Scientist: What surface does this nanobody cover on its target, cold shock protein CspA from Rhizobium meliloti?

The target sequence is: MNSGTVKWFNSTKGFGFIQPDDGATDVFVHASAVERAGMRSLVEGQKVTYDIVRDTKSGKSSADNLRAA

The starting nanobody is: QVQLVESGGGLVQAGGSLRLSCAASGFTVSTADMGWYRQAPGKQRELVAAIIILDYTYYGDSVKGRFTISRGNAKNTVYLQMNSLSVEDTAVYYCARYKDTKAILLENYKNIYWGQGTQVTVSS

Here is the predicted structure of the unmutated complex.
Amino acid sequence: MNSGTVKWFNSTKGFGFIQPDDGATDVFVHASAVERAGMRSLVEGQKVTYDIVRDTKSGKSSADNLRAA
Amino acid sequence: QVQLVESGGGLVQAGGSLRLSCAASGFTVSTADMGWYRQAPGKQRELVAAIIILDYTYYGDSVKGRFTISRGNAKNTVYLQMNSLSVEDTAVYYCARYKDTKAILLENYKNIYWGQGTQVTVSS
Repeated sequence: MNSGTVKWFNSTKGFGFIQPDDGATDVFVHASAVERAGMRSLVEGQKVTYDIVRDTKSGKSSADNLRAA
Repeated sequence: QVQLVESGGGLVQAGGSLRLSCAASGFTVSTADMGWYRQAPGKQRELVAAIIILDYTYYGDSVKGRFTISRGNAKNTVYLQMNSLSVEDTAVYYCARYKDTKAILLENYKNIYWGQGTQVTVSS
């Protein structure tokens, strides 16, 4: 389980980034993960917990299983 | 010094295909957020395609399904494959590097490095 702060999120373009609390590289988050979490959107400065998962269709890693921290 | 040099433009018949190349210097394409824009005479410059971190892509509605952006990391180059071209695709095509990922979201293009452009002309 990872924790971090939303760096920014754009619902029109469908993606954003989370800054991990441990100082690791920013983590990409797609709008589909936000929808799966039942969230309306993400906002800059929002605290979240998440898993880093690989998207099997693209082979890319991204945040999923988002929860409000 | 960031430099972007587009090539591959020219005259092509409607229904045809063309691949544009953008040779980059001064930075590494594999880790950069890159895009292709176009500007037809009398129109505003518009986003055609972008490729960002982890190779996620975005396409404008008018080109979705016909155009593909990709990276050629060994050659430090970004490509735009354009299929099923029509006369409405006629424009100057510009390679773009975003100074940061937020520049993709901005409607003013001050935070973008631009190439010189390559002309694509689609004849009927």

Colleague: It covers a face of beta strands with exposed aromatic rings, bordered by lysines and other polar residues. All structures and binding effects here are computed estimates that only experiments could confirm. Numbering runs sequentially along each chain, without an antibody scheme.

Scientist: Would you expect I to L at position 53 in CDR2, with K to Y at position 102 in CDR3, to loosen the binder's hold?

Colleague: No, the predicted hold is equally poor. Neither the start nor this variant settles into a reliable pose, so there are no contacts to compare. The start remains the current lead.

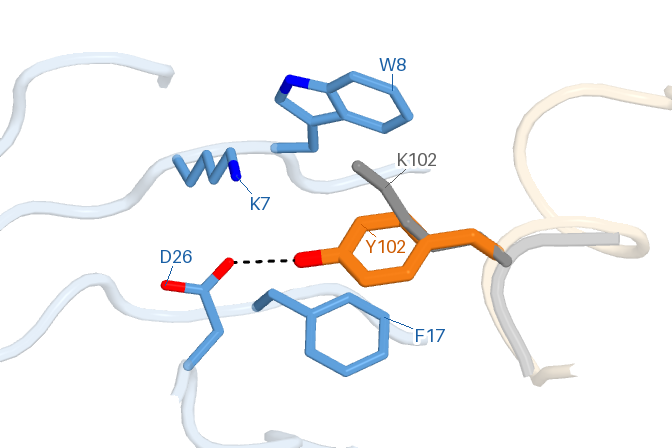
K to Y at position 102 near target K7, W8, F17 and D26, with the old binder laid onto the new pose, the old side chain gray, the new one orange and target residues blue. These views use one predicted model apiece and draw its polar contacts as dashes; the text counts only contacts that most of the models share.

Scientist: If I to L at position 104 and E to D at position 107 were the only differences, would binding stay the same?

Colleague: No, predicted binding increases greatly, and this becomes the current lead. A defined pose appears, with both CDR3 residues engaging target K13. Binder L104 makes a backbone hydrogen bond to it and rests against it and target F15, while binder D107 forms a salt bridge with it. This variant alone cannot divide the credit.

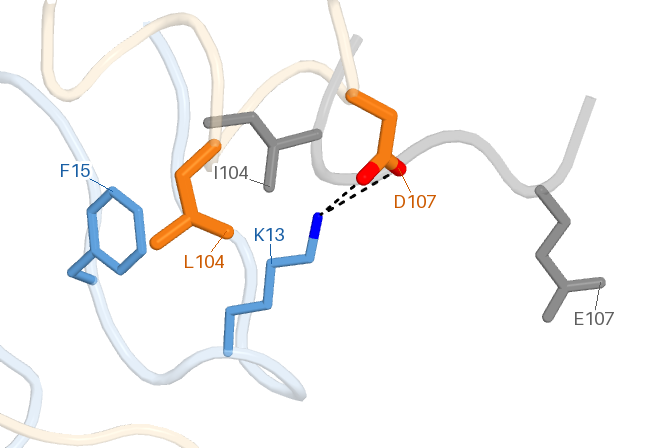
I to L at position 104 and E to D at position 107, with target K13 and F15.

Scientist: Would it bind better or worse after I to D at position 53 and Y to G at position 58?

Colleague: Far worse, by prediction, with no dependable pose. In the current lead, I53 touches target F28 and K60, and Y58, also in CDR2, touches target T12 and K13. Putting a charge beside a ring could hurt, as could removing a whole side chain.

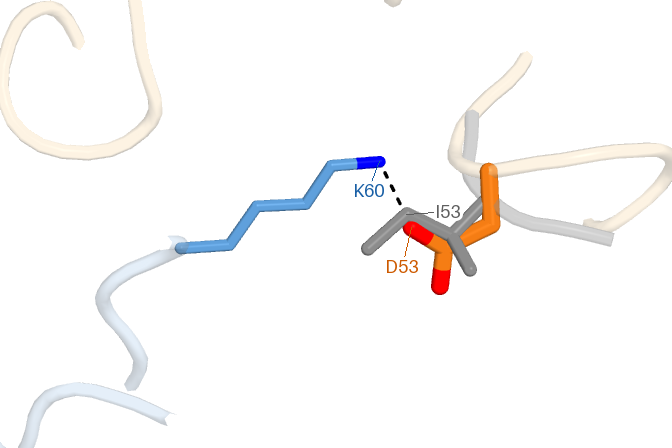
I to D at position 53, overlaid near target K60.

Scientist: Verdict on T to Y at position 101?

Colleague: Strongly detrimental in the prediction. This CDR3 threonine sits against target F15, F17 and F28. With tyrosine the binder's placement becomes uncertain, perhaps because another ring cannot fit there.

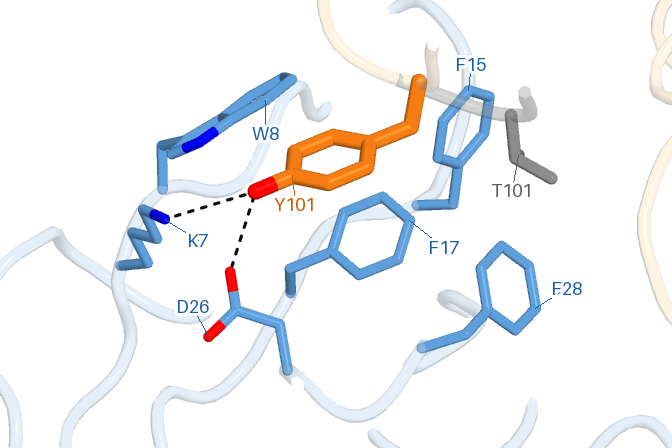
T to Y at position 101, with target residues including F15, F17 and F28.

Scientist: Would you expect I to Y at position 53 to loosen the hold?

Colleague: Yes, the modelled hold loosens, and no clear pose remains. Isoleucine's place against target F28 and K60 may suit a compact hydrophobic group better than a long aromatic one.

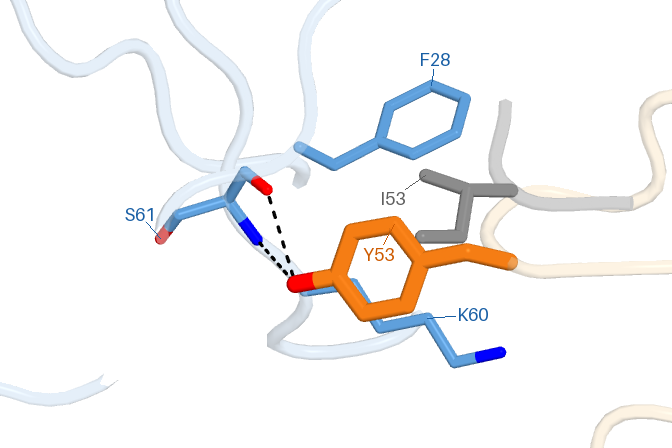
I to Y at position 53, with target F28, K60 and S61.

Scientist: If Y to H at position 58 were the only difference, would binding stay the same?

Colleague: Yes, it is predicted to stay about the same, so the current lead stands. Histidine keeps the contact with target K13 but leaves T12. Binder L54 gains target K60, while binder T31 loses target S58 and binder Y56 loses its hydrogen bond to target S32. These shifts may roughly balance.

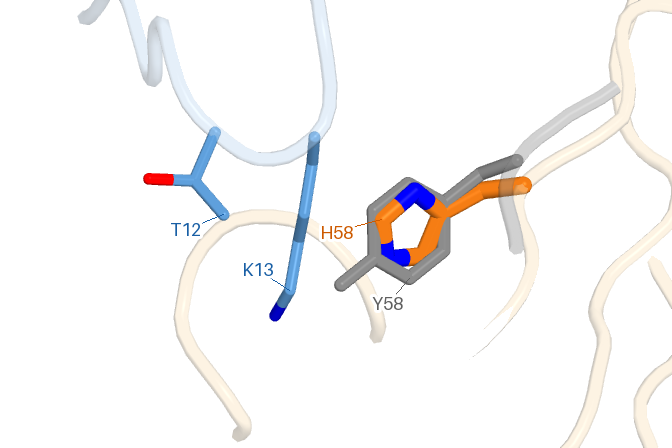
Y to H at position 58, with target T12 and K13.

Scientist: Better or worse after I to S at position 53 and L to I at position 105?

Colleague: Worse, the prediction suggests, and the pose is unresolved. Serine offers less hydrophobic surface to target F28 and K60. In CDR3, L105 lies across target W8, N10, F15 and F17, a fit that different branching might disturb. Either mutation could be responsible.

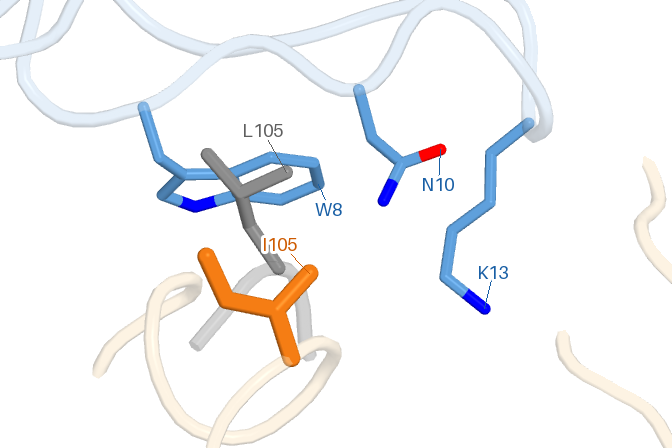
L to I at position 105, overlaid near target W8, N10 and K13.

Scientist: Verdict on I to S at position 53 with L to I at position 104?

Colleague: Predicted to be highly detrimental, again without a trustworthy pose. The drop exceeds that of the previous variant, which shares the serine, hinting that binder L104's fit against target K13 and F15 matters.

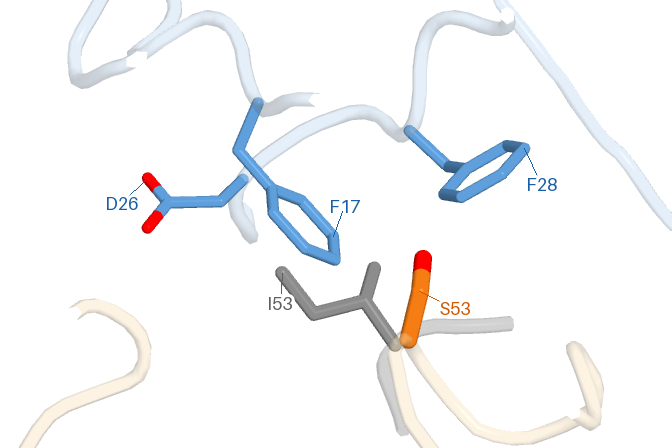
I to S at position 53, overlaid near target F17, D26 and F28.

Scientist: Would you expect K to Y at position 102 alone to loosen the hold?

Colleague: No, the computed hold tightens slightly, making this the current lead. Lysine lies against target W8 and F17 and forms a salt bridge with D26, but sits near the positive target K7. Tyrosine keeps both ring contacts and hydrogen bonds to D26, probably relieving repulsion. Losing the salt bridge, and binder T101's contact with target F28, may limit the gain.

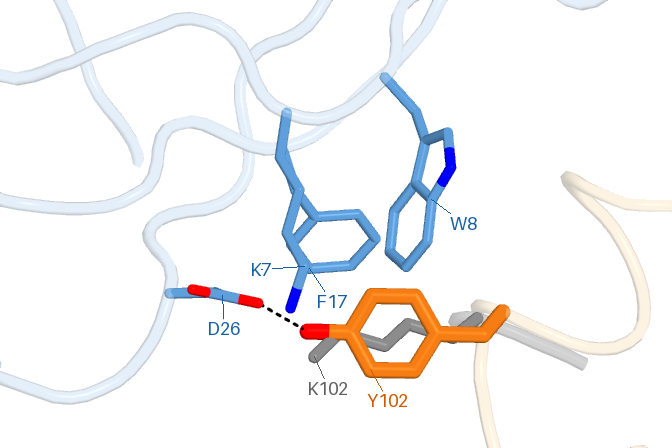
K to Y at position 102, with target K7, W8, F17 and D26.

Scientist: With Y to Q at position 58 as the only difference, would binding stay the same?

Colleague: No, it is expected to decrease. Glutamine keeps target K13 but loses T12, and binder L104, L105 and L106 lose packing against target K13, N10 and W8, respectively. That seems to outweigh the gains, which include a salt bridge from binder D33 to target K60.

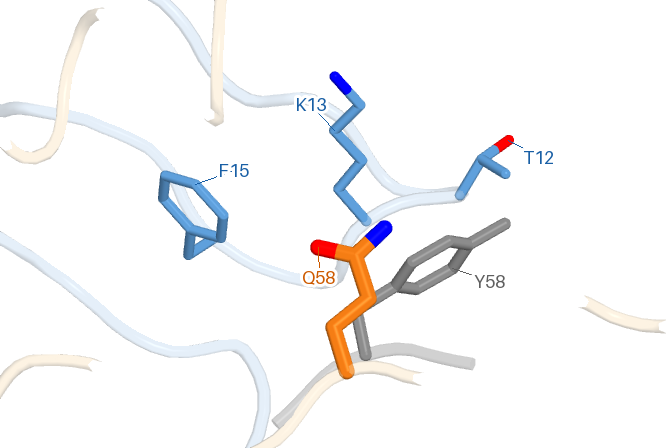
Y to Q at position 58, with target T12, K13 and F15.

Scientist: Better or worse after Y to L at position 58?

Colleague: Neither, predicted binding is similar, and tyrosine stays. Leucine also keeps target K13 without T12, so losing T12 hardly explains the glutamine result. Binder L104 and L105 lose packing against target K13 and N10, respectively, but a new backbone hydrogen bond from L105 to K13 may compensate.

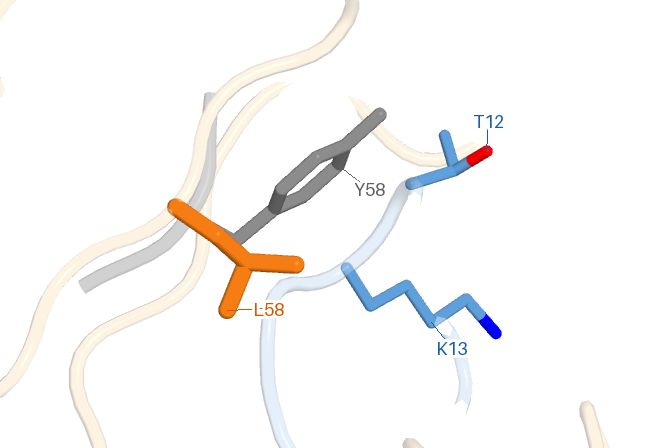
Y to L at position 58, with target T12 and K13.

Scientist: Verdict on Y to K at position 102 with D to E at position 107?

Colleague: Severely detrimental, as modelled, leaving no convincing pose. An earlier lead has a defined pose with K102 and differs from this variant only at position 107, which points to glutamate. Its extra carbon may misplace the charge that aspartate presents to target K13.

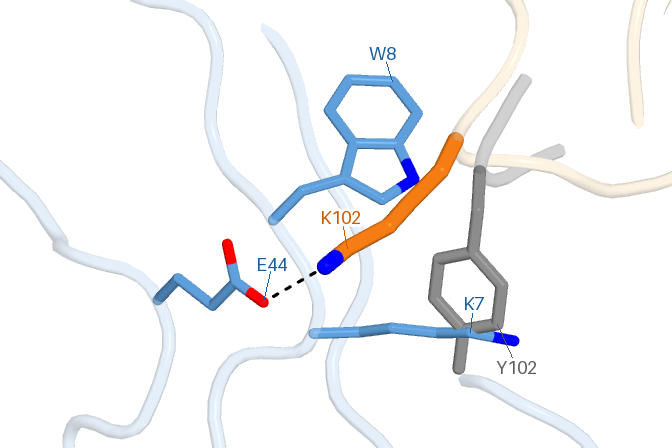
Y to K at position 102, overlaid near target K7, W8 and E44.

Scientist: Would you expect L to E at position 104 to loosen the hold?

Colleague: Yes, the predicted hold loosens sharply, and the binder cannot be placed reliably. Glutamate might seem a partner for target K13, but leucine also covers target F15, where burying a charge is probably costly.

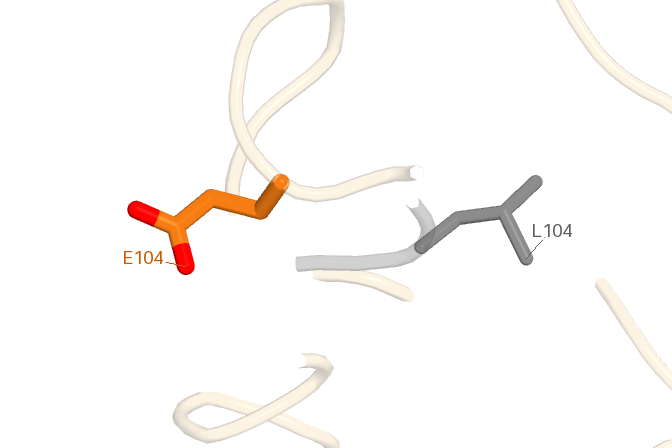
L to E at position 104, with the old binder laid onto the new pose.

Scientist: If T to L at position 101 were the only difference, would binding stay the same?

Colleague: No, computed binding increases greatly, and this becomes the current lead. Threonine reaches target F15 and F17, while leucine also reaches F28. It plausibly fills the space among these rings better than small, polar threonine, without tyrosine's rigid bulk.

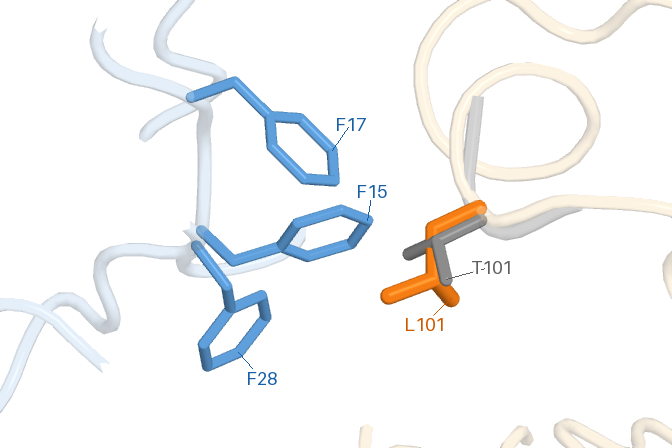
T to L at position 101, with target F15, F17 and F28.

Scientist: Better or worse after Y to I at position 56?

Colleague: Far worse in the prediction. This CDR2 residue still touches target F28 and H30 but loses its hydrogen bond to S32, and among other shifts, binder I52 leaves target F15. The H58 variant loses that same bond at little cost, so the ring's shape may matter more than its hydroxyl.

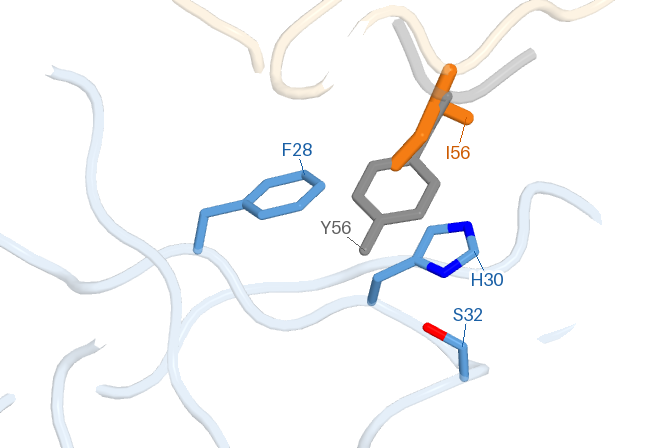
Y to I at position 56, with target F28, H30 and S32.

Scientist: Verdict on L to I at position 104 alone?

Colleague: Strongly detrimental to predicted binding. Its own contacts don't explain this, since both residues touch target K13 and F15 and make the backbone hydrogen bond. However, binder L105 loses target W8 and N10, and binder Y58 loses target T12, although binder D55 gains a salt bridge with target K57. Branching nearer the backbone may distort the loop.

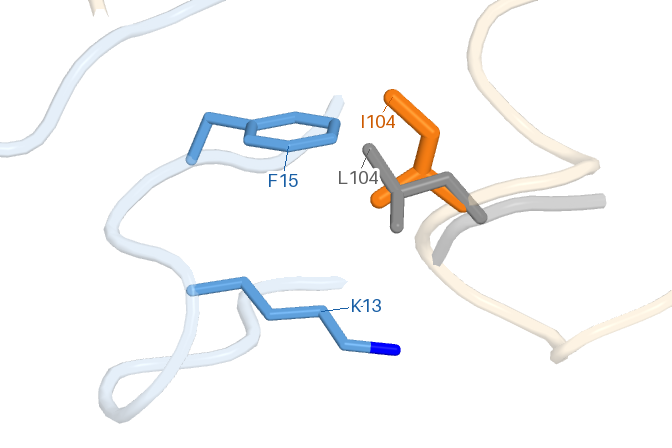
L to I at position 104, with target K13 and F15.

Scientist: Which design comes out best overall?

Colleague: The one carrying L101, Y102, L104 and D107. It is predicted to bind far better than the start, with moderate confidence in its interface.

Its sequence is: QVQLVESGGGLVQAGGSLRLSCAASGFTVSTADMGWYRQAPGKQRELVAAIIILDYTYYGDSVKGRFTISRGNAKNTVYLQMNSLSVEDTAVYYCARYKDLYALLLDNYKNIYWGQGTQVTVSS

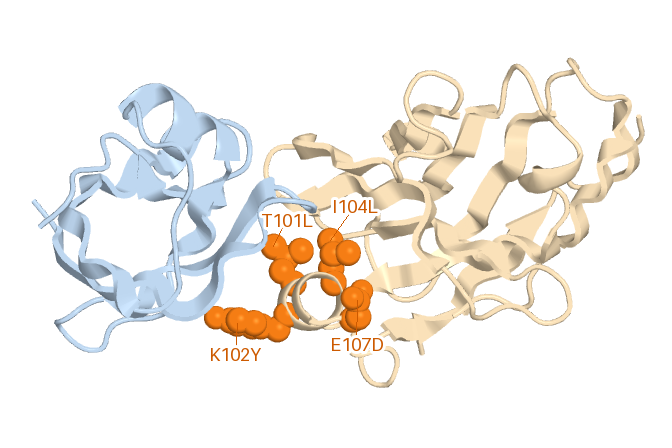
The whole final complex, with the target pale blue, the binder pale orange and side chains that differ from the start as orange spheres.

Scientist: What does this target want from a binder?

Colleague: The predictions favor closely fitted hydrophobic cover for its aromatic face. In CDR3, that means leucine at 101 against target F15, F17 and F28, leucine at 104 against target K13 and F15, and leucines at 105 and 106 reaching target W8. In CDR2, isoleucines at 52 and 53 and tyrosine at 56 gather around target F28.

At the rim, they favor a short acid at binder position 107 for target K13 and, slightly, tyrosine over lysine at 102 near target K7 and D26. Binder position 58 accepts tyrosine, histidine or leucine, but does worse with glutamine. They argue against tyrosine at 53 or 101, glutamate at 104 and isoleucine at 56, and less certainly against small polar residues at 53. Even conservative swaps, to isoleucine at 104 or glutamate at 107, are predicted to be costly.